Study notes on a nanobody against L-rhamnose-binding lectin CSL2-like isoform X2

The target is L-rhamnose-binding lectin CSL2-like isoform X2, from Eupercaria; the sequence may be one domain of it.

Target sequence: MLHFRLITTLFLTATCSLMTAVVSTERVVTCDNRFNIHRLSCDIGVISVQAALYGRADNVTCSEGRPAEQLQNTQCSQDGTKDILKERCDGKKMCELNMQLVRTSEPCFHTYKYLETNYTCFPAS

Starting nanobody (the binder), with residues counted straight along the chain: QVQLVESGGGLVQAGGSLRLSCAASGSTSRILISGWYRQAPGKQRELVAAISRDGEIEYADSVKGRFTLSRDNAKNTVYLQMNSLKPEDTAVYYCNVILDGLYWGQGTQVTVSS

In silico complex, binder last:
């Protein structure tokens, strides 16, 4: 009985320790203005970019004060945006990008765009 | 690579004026945007004023009509003239330039007393 309780306690402690190593997922959104800065940061660990969108995937993000015509195309995406974010930000503790550094093409005329990045902070080697 | 030298901060009474300067050196011909941001304790860093290479200027709403951004291209220097200062303008002011990435000055304290 005592050995069973010790084994159970040790197993639960080890399980909790492993669970505390689970990386967090972060999301940052920046509305398209040439002076806006897109900022990724990790308090613990380093940046690993998982997904990025320069365009529009819904009609509510960055919608304040915009005409409905600028919000209706929710199938707007620049090719290669994730690769740009990975090249500039992966492995860093903090990464700041201006919108002009991310734009490479015009994926959809007359659509008000935003930059959305999903990333994790995972332990540095 | 770009180096930034900030000057002009300090203590001033409300209603007073300060002029901040940021001189850039190094690879300055490729600068796309230059400007000023500020950060008060416990707040996020916010835009104050910025100018693009083509001369477009943006101001934060809270400073419009009181602050004036100007640029001297021969000296690679941007100036922030801050008039009618208020206690809520108290912050660390950071010079920023954007070229192949973002470059920041070390910051200069501006304190506006009542």
């Amino acid at each position: 009985m005592l050995h069973f309780r010790l084994i159970t306690t040790l197993f639960l402690t080890a399980t909790c320790s492993l669970m505390t190593a689970v990386v967090s997922t972060e999301r940052v959104v920046t509305c398209d203005n040439r002076f806006n800065i897109h900022r990724l940061s990790c308090d613990i660990g380093v940046i690993s970019v998982q997904a990025a969108l320069y365009g529009r995937a819904d009609n509510v993000t960055c919608s304040e004060g915009r005409p409905a015509e600028q919000l209706q195309n929710t199938q707007c995406s620049q090719d290669g945006t994730k690769d740009i974010l990975k090249e500039r930000c992966d492995g860093k503790k903090m990464c700041e990008l201006n919108m002009q550094l991310v734009r490479t093409s015009e994926p959809c005329f007359h659509t008000y765009k935003y930059l959305e990045t999903n990333y994790t902070c995972f332990p540095a080697s | 690579q770009v180096q930034l030298v900030e000057s002009g901060g300090g203590l001033v009474q409300a209603g007073g004026s300060l002029r901040l300067s940021c001189a850039a050196s190094g690879s300055t011909s490729r600068i796309l945007i230059s400007g000023w941001y500020r950060q008060a304790p416990g707040k996020q860093r916010e835009l104050v004023a910025a100018i693009s290479r083509d001369g477009e200027i943006e101001y934060a709403d809270s400073v419009k009509g009181r602050f004036t951004l100007s640029r001297d291209n021969a000296k690679n220097t941007v100036y922030l003239q801050m008039n009618s200062l208020k206690p809520e303008d108290t912050a660390v002011y950071y010079c920023n330039v954007i070229l192949d990435g973002l470059y920041w000055g070390q910051g200069t304290q501006v304190t506006v007393s009542s």

Nothing here was measured in a laboratory: every structure and every outcome is computed by a predictive model.

Candidate 1 carries the mutation L99A, in CDR3 of the nanobody. How does it compare with the parent sequence?

Result: Predicted affinity is essentially unchanged, and the parent sequence stays as it is. Binder L99 only grazes the target's L101, and A99 does the same. Trimming a side chain that makes so little contact probably costs little.

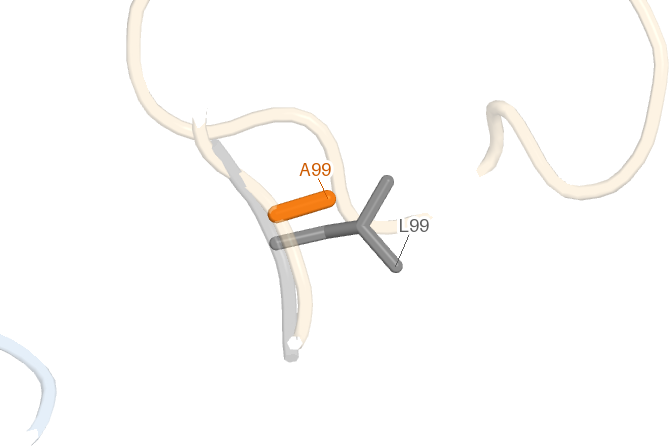
Close-up of L99A, with the old side chain gray and the new one orange; no target residue, which would be blue, is close enough to be drawn. Here and below, any dashes link polar atoms that lie close in one sampled model; a bond that most other predictions lack is treated as absent in the text.

Candidate 2 carries G101Y, also in CDR3. What does this mutation do to the prediction?

Result: It performs about level with the parent sequence, which is kept. Binder G101 lightly touches the target's L101; Y101 keeps that touch and adds an equally light one to R88. The large aromatic ring finds no firm contact, which may be why its size brings no gain.

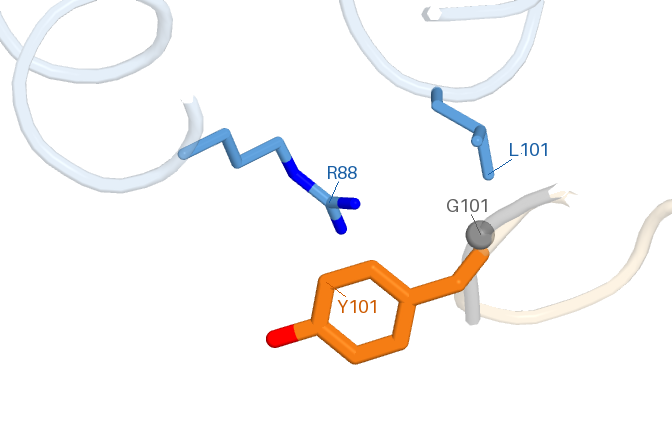
Close-up of G101Y beside target residues R88 and L101.

Candidate 3 carries E56D/D100Y, one mutation in CDR2 and one in CDR3. Does the pair bind more tightly or more weakly in the model?

Result: It is predicted to bind more weakly, so the parent sequence is retained. There, binder E56 forms a salt bridge with the target's R34 and rests against F35, while the backbone of D100 hydrogen-bonds to R88. The model cannot place the mutant reliably, so its new contacts are unknown. Y100 removes a negative charge near positively charged R88, a possible factor, but the two mutations are not separated here.

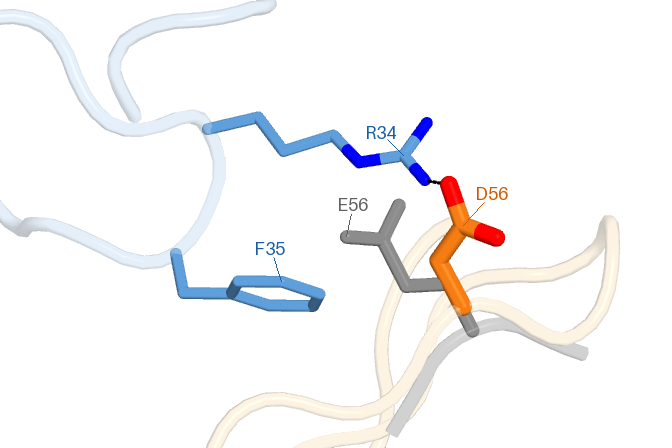
Close-up of E56D beside target residues R34 and F35.

Candidate 4 carries S52A/L99I/L102V, the first in CDR2 and the others in CDR3. How does the triple mutant fare?

Result: It strongly outperforms the parent sequence in silico and becomes the new parent. Binder A52 still sits against the target's F35, as S52 did, and I99 still only grazes L101. V102 keeps the contacts of L102 with I37, E96 and L97 but gives up N98. These contacts show no obvious source for so large a gain, and the trial doesn't say which mutation supplies it.

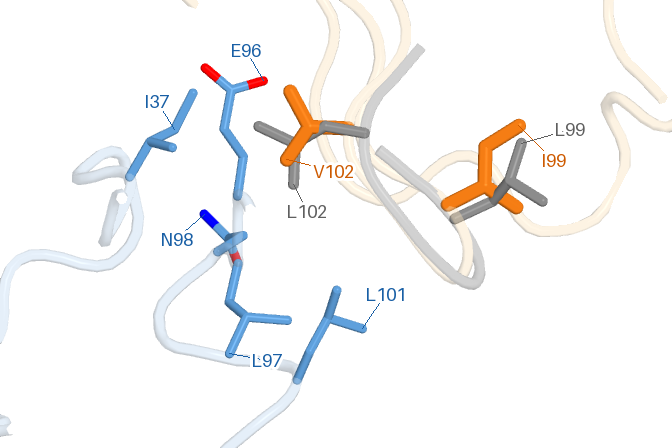
Close-up of L102V and L99I beside target residues I37, E96, L97, N98 and L101.

Candidate 5 carries I33K/I57E, in CDR1 and CDR2. What happens to the modelled interface?

Result: It deteriorates badly, and the parent sequence is kept. Binder I33 packs against the target's F35, and I57 brushes the same residue. With K33 and E57 the model finds no dependable binding arrangement. Both mutations swap a greasy side chain for a charged one beside an aromatic ring, which probably suits F35 poorly, though their shares can't be divided.

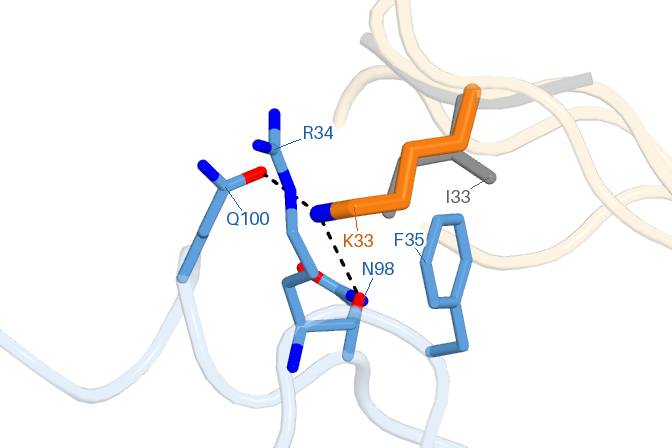
Close-up of I33K beside target residues R34, F35, N98 and Q100.

Candidate 6 carries I98V/G101E, both in CDR3. Is predicted affinity higher or lower?

Result: Predicted affinity rises, and this double mutant becomes the parent sequence. Binder I98 packs against the target's I37 and N98; the smaller V98 keeps only N98. E101 touches L101 as lightly as G101 did. The listed contacts therefore don't explain the improvement, and neither mutation can be given the credit.

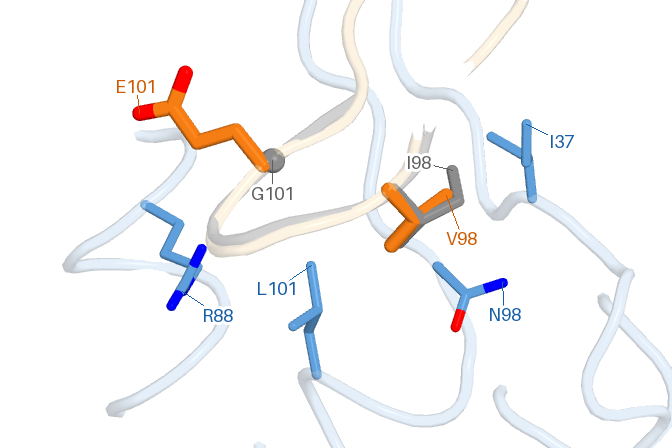
Close-up of I98V and G101E beside target residues I37, R88, N98 and L101.

Candidate 7 carries D54E/E56R, both in CDR2. How does it rank against the parent sequence?

Result: It underperforms in silico, and the parent sequence stands. Binder E54 preserves the salt bridge that D54 makes with the target's R34. R56, however, loses the salt bridge of E56 to R34 and is left with only a faint touch on F35. Placing a positive charge near another positive charge is a likely reason, although D54E is not tested apart from it.

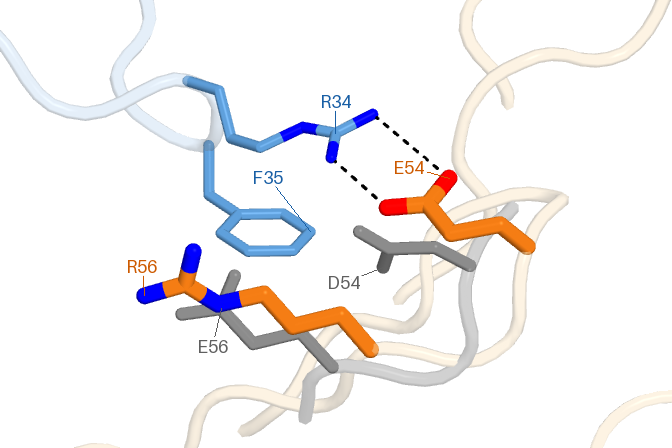
Close-up of E56R and D54E beside target residues R34 and F35.

Candidate 8 carries A50V/D54Y/E58Y, all in CDR2. What does the model make of this combination?

Result: It is predicted to bind far more weakly, and the parent sequence is unchanged. In that parent, binder A50 packs against the target's F35, D54 forms a salt bridge with R34, and E58 hydrogen-bonds to N33 while also lying against F35. No trustworthy pose replaces these contacts. Tyrosine cannot supply the negative charge that D54 offers R34, which may contribute, but three mutations are mixed together.

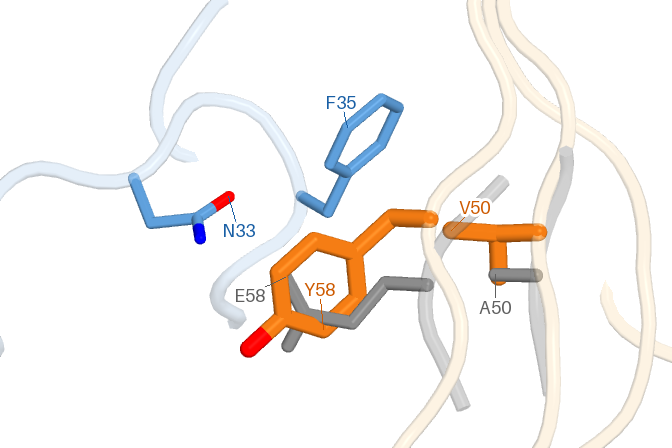
Close-up of E58Y and A50V beside target residues N33 and F35.

Candidate 9 carries a single mutation, A52Y, in CDR2. Does it improve on the parent sequence?

Result: Predicted affinity falls, and the parent sequence is kept. Binder A52 packs against the target's F35 alone, whereas Y52 reaches R34, F35 and Q100, and binder L32 now also packs against Q100. More contact does not mean a better prediction here. The bulk of tyrosine may simply be a poor fit at this position.

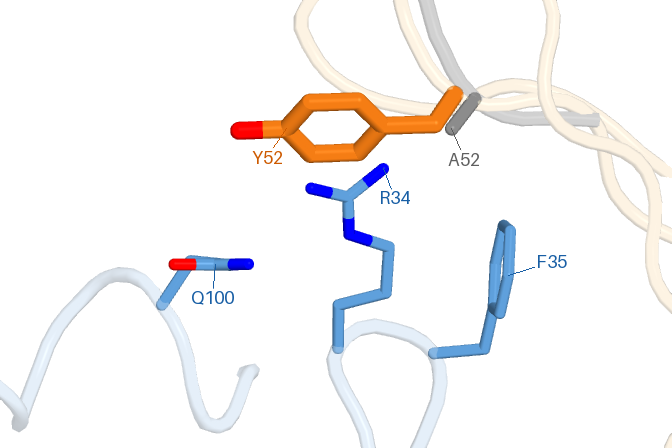
Close-up of A52Y beside target residues R34, F35 and Q100.

Candidate 10 carries I33N/N96F, in CDR1 and CDR3. Where does it land relative to the parent sequence?

Result: It is predicted to bind more weakly and is not carried forward. Binder N33 still packs against the target's F35 and gains hydrogen bonds to the backbone of R34 and to N98 and Q100. F96 only skims I37, as N96 did, and binder E56 loses its packing against F35. Perhaps a polar side chain at position 33 suits F35 less well than isoleucine, but N96F could also contribute.

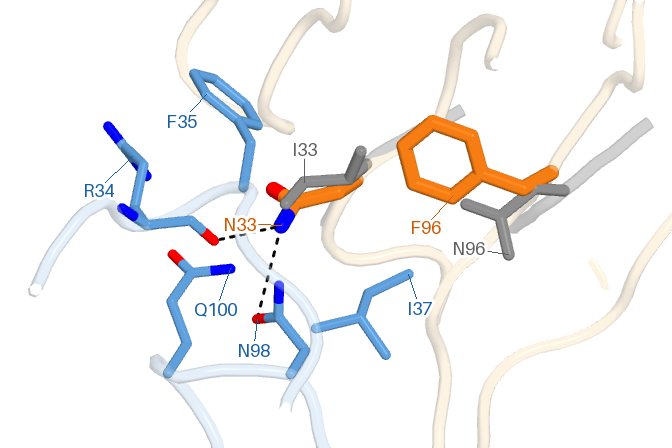
Close-up of I33N and N96F beside target residues R34, F35, I37, N98 and Q100.

Candidate 11 carries A52Y/D54E/V98T, two mutations in CDR2 and one in CDR3. How does the modelled interface respond?

Result: It worsens greatly, and the parent sequence remains. The parent's contacts at these positions are binder A52 on the target's F35, the D54 salt bridge with R34, and V98 on N98; the mutant has no pose firm enough to read. The bulk of Y52 is a plausible contributor, since A52Y also lowers the prediction alone. What the other two mutations add is unclear.

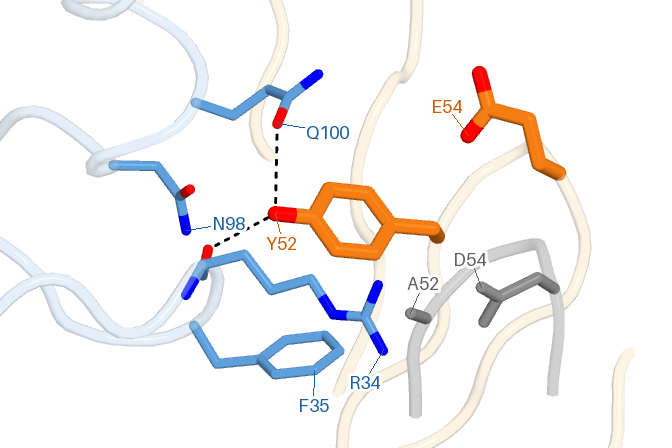
Close-up of A52Y and D54E beside target residues R34, F35, N98 and Q100.

Candidate 12 carries I33W/D54E/V102G, with one mutation in each CDR. Does the model favor it?

Result: No, it falls far below the parent sequence, which is retained. Binder I33 packs against the target's F35, D54 pairs with R34, and V102 lies against I37, E96 and L97. The mutant's placement is too uncertain to reveal new contacts. Glycine has no side chain with which to replace the packing of V102, which may account for part of the loss.

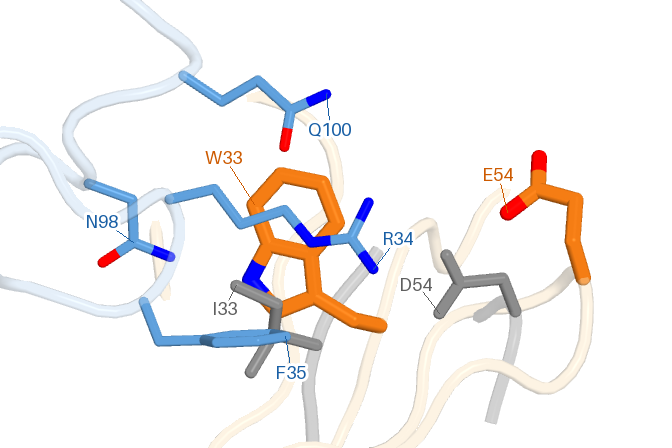
Close-up of I33W and D54E beside target residues R34, F35, N98 and Q100.

Candidate 13 carries N96M/D100V, both in CDR3. Is it predicted to bind more tightly or more weakly?

Result: Much more weakly, so the parent sequence is not replaced. Binder N96 merely brushes the target's I37, while the backbone of D100 hydrogen-bonds to R88. Neither contact can be followed into the mutant, whose pose is unreliable. Losing the negative charge of D100 near R88 is a possible cause, though N96M is present too.

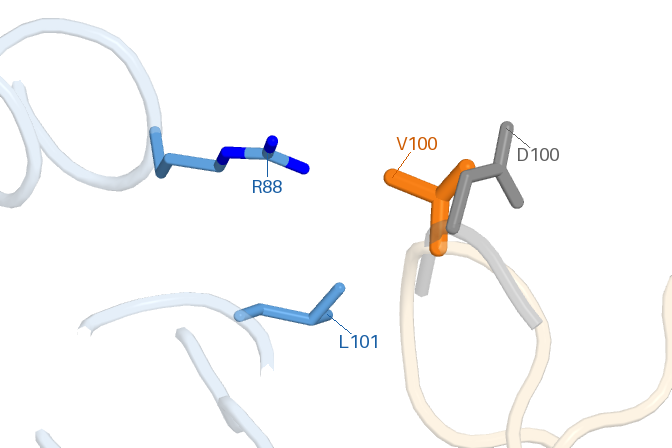
Close-up of D100V beside target residues R88 and L101.

Candidate 14 carries A52S, a single mutation in CDR2. What is its effect?

Result: Predicted affinity drops sharply, and the parent sequence keeps A52. Binder S52 still packs against the target's F35, but E56 no longer does. The added polarity may be unwelcome beside F35. This trial also isolates position 52: in the current parent, alanine is strongly preferred to the original serine.

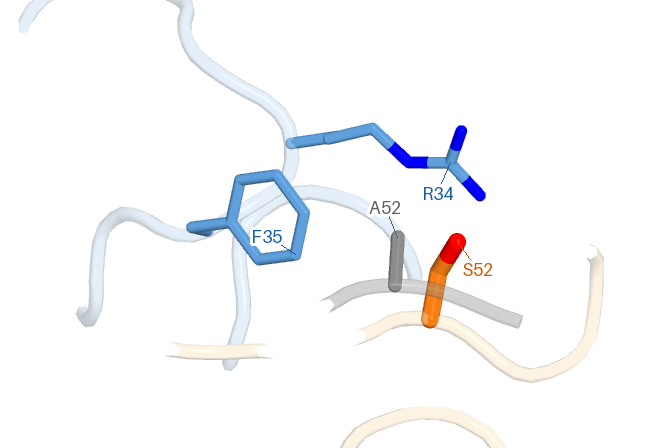
Close-up of A52S beside target residues R34 and F35.

Candidate 15 carries D100L, a single mutation in CDR3. How does it compare?

Result: It is far worse in silico, and the parent sequence holds. The backbone of binder D100 hydrogen-bonds to the target's R88, and the model gives no reliable pose with L100. Because leucine also has a backbone, the loss suggests that the aspartate side chain matters, perhaps through its negative charge near R88.

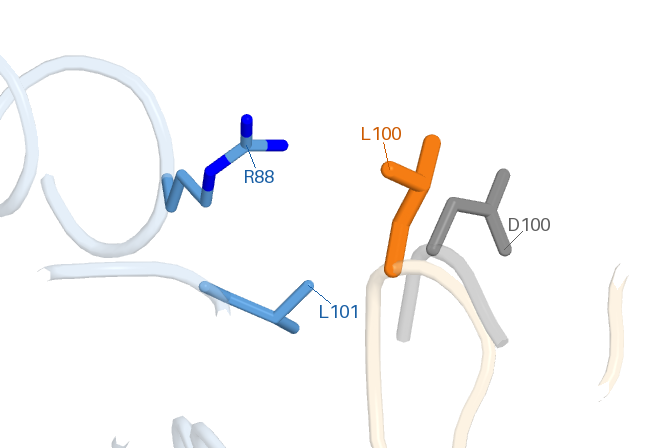
Close-up of D100L beside target residues R88 and L101.

Candidate 16 carries L32A/I51V, in CDR1 and CDR2. Do these mutations change the ranking?

Result: Yes, the pair is predicted to bind more weakly, and the parent sequence is kept. Binder L32 slightly touches the target's Q100 and I51 slightly touches F35; A32 and V51 do likewise. Both mutations remove nonpolar bulk, which may matter, but the contacts themselves show no clear loss.

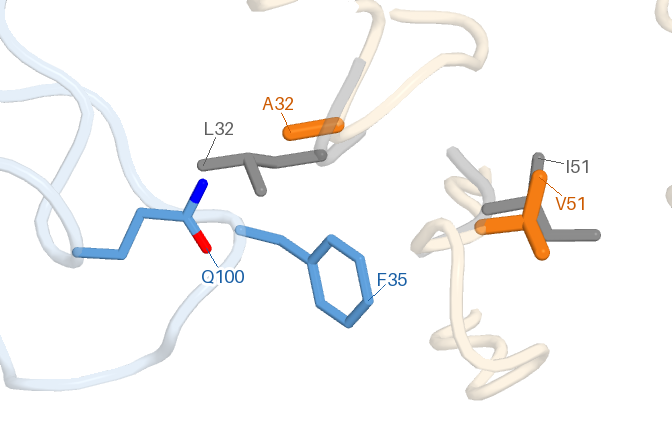
Close-up of L32A and I51V beside target residues F35 and Q100.

Candidate 17 carries S29Y, in CDR1. What does the model predict for it?

Result: The modelled interface improves, and S29Y enters the parent sequence. Neither binder S29 nor Y29 holds a steady contact with the target, so the contacts leave this gain unexplained.

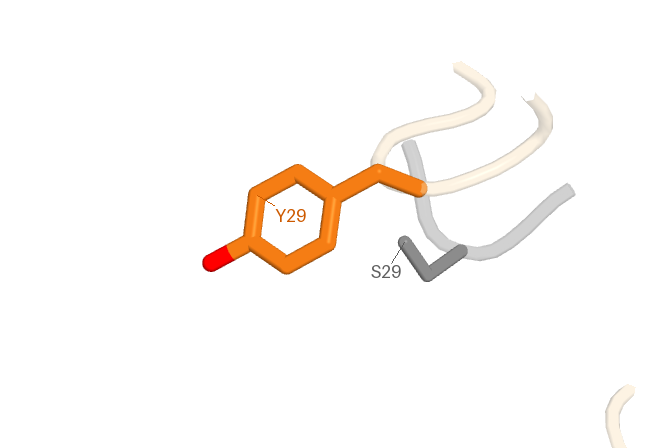
Close-up of S29Y; no target residue is close enough to be drawn.

The best design overall is therefore the parent sequence that includes S29Y. It differs from the start by S29Y/S52A/I98V/L99I/G101E/L102V and is predicted to bind far more tightly.

Final nanobody sequence: QVQLVESGGGLVQAGGSLRLSCAASGSTYRILISGWYRQAPGKQRELVAAIARDGEIEYADSVKGRFTLSRDNAKNTVYLQMNSLKPEDTAVYYCNVVIDEVYWGQGTQVTVSS

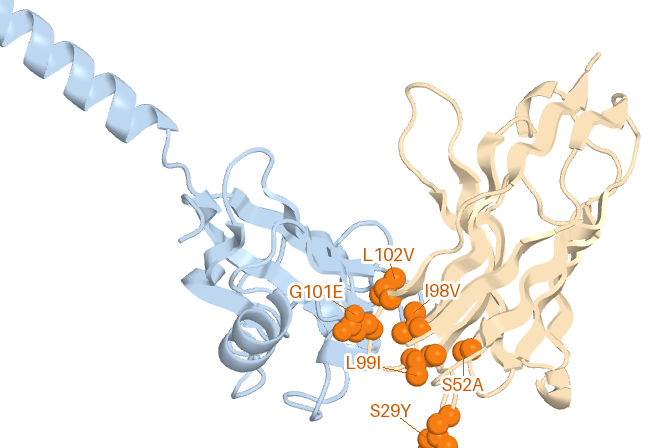
The whole final complex, with the target pale blue, the binder pale orange, and the side chains that differ from the start shown as orange spheres.

What does this target want from a binder? The predictions favor a small, nonpolar side chain at binder position 52, against the target's F35: alanine beats both serine and tyrosine when each is tested alone. Isoleucine at position 33 packs on the same residue, and every combination that replaces it with lysine, asparagine or tryptophan scores worse, though never in isolation.

Near the target's R34, the predictions favor negative charge at binder positions 54 and 56. Glutamate at 54 can keep the salt bridge, but arginine at 56 loses it. E58, which hydrogen-bonds to the target's N33, also appears worth keeping, although its replacement is tested only within a triple mutant.

Aspartate at position 100 is the clearest requirement in CDR3. Leucine alone is strongly disfavored, and the combinations containing tyrosine or valine also lose. At position 102, a nonpolar side chain packs on the target's E96 and L97; valine belongs to a winning combination, and glycine to a losing one. Positions 99 and 101 look more tolerant, since L99A and G101Y each change little in the starting design. Binder Y37 and W104 contact the target's F35, I37 and E96 throughout but are never varied, so their importance remains untested.

The predictions advise against bulk or added polarity at position 52, positive charge facing R34, and loss of the aspartate near R88. They also caution against counting contacts: Y52 makes more of them and ranks lower, while Y29 makes no steady ones and ranks higher.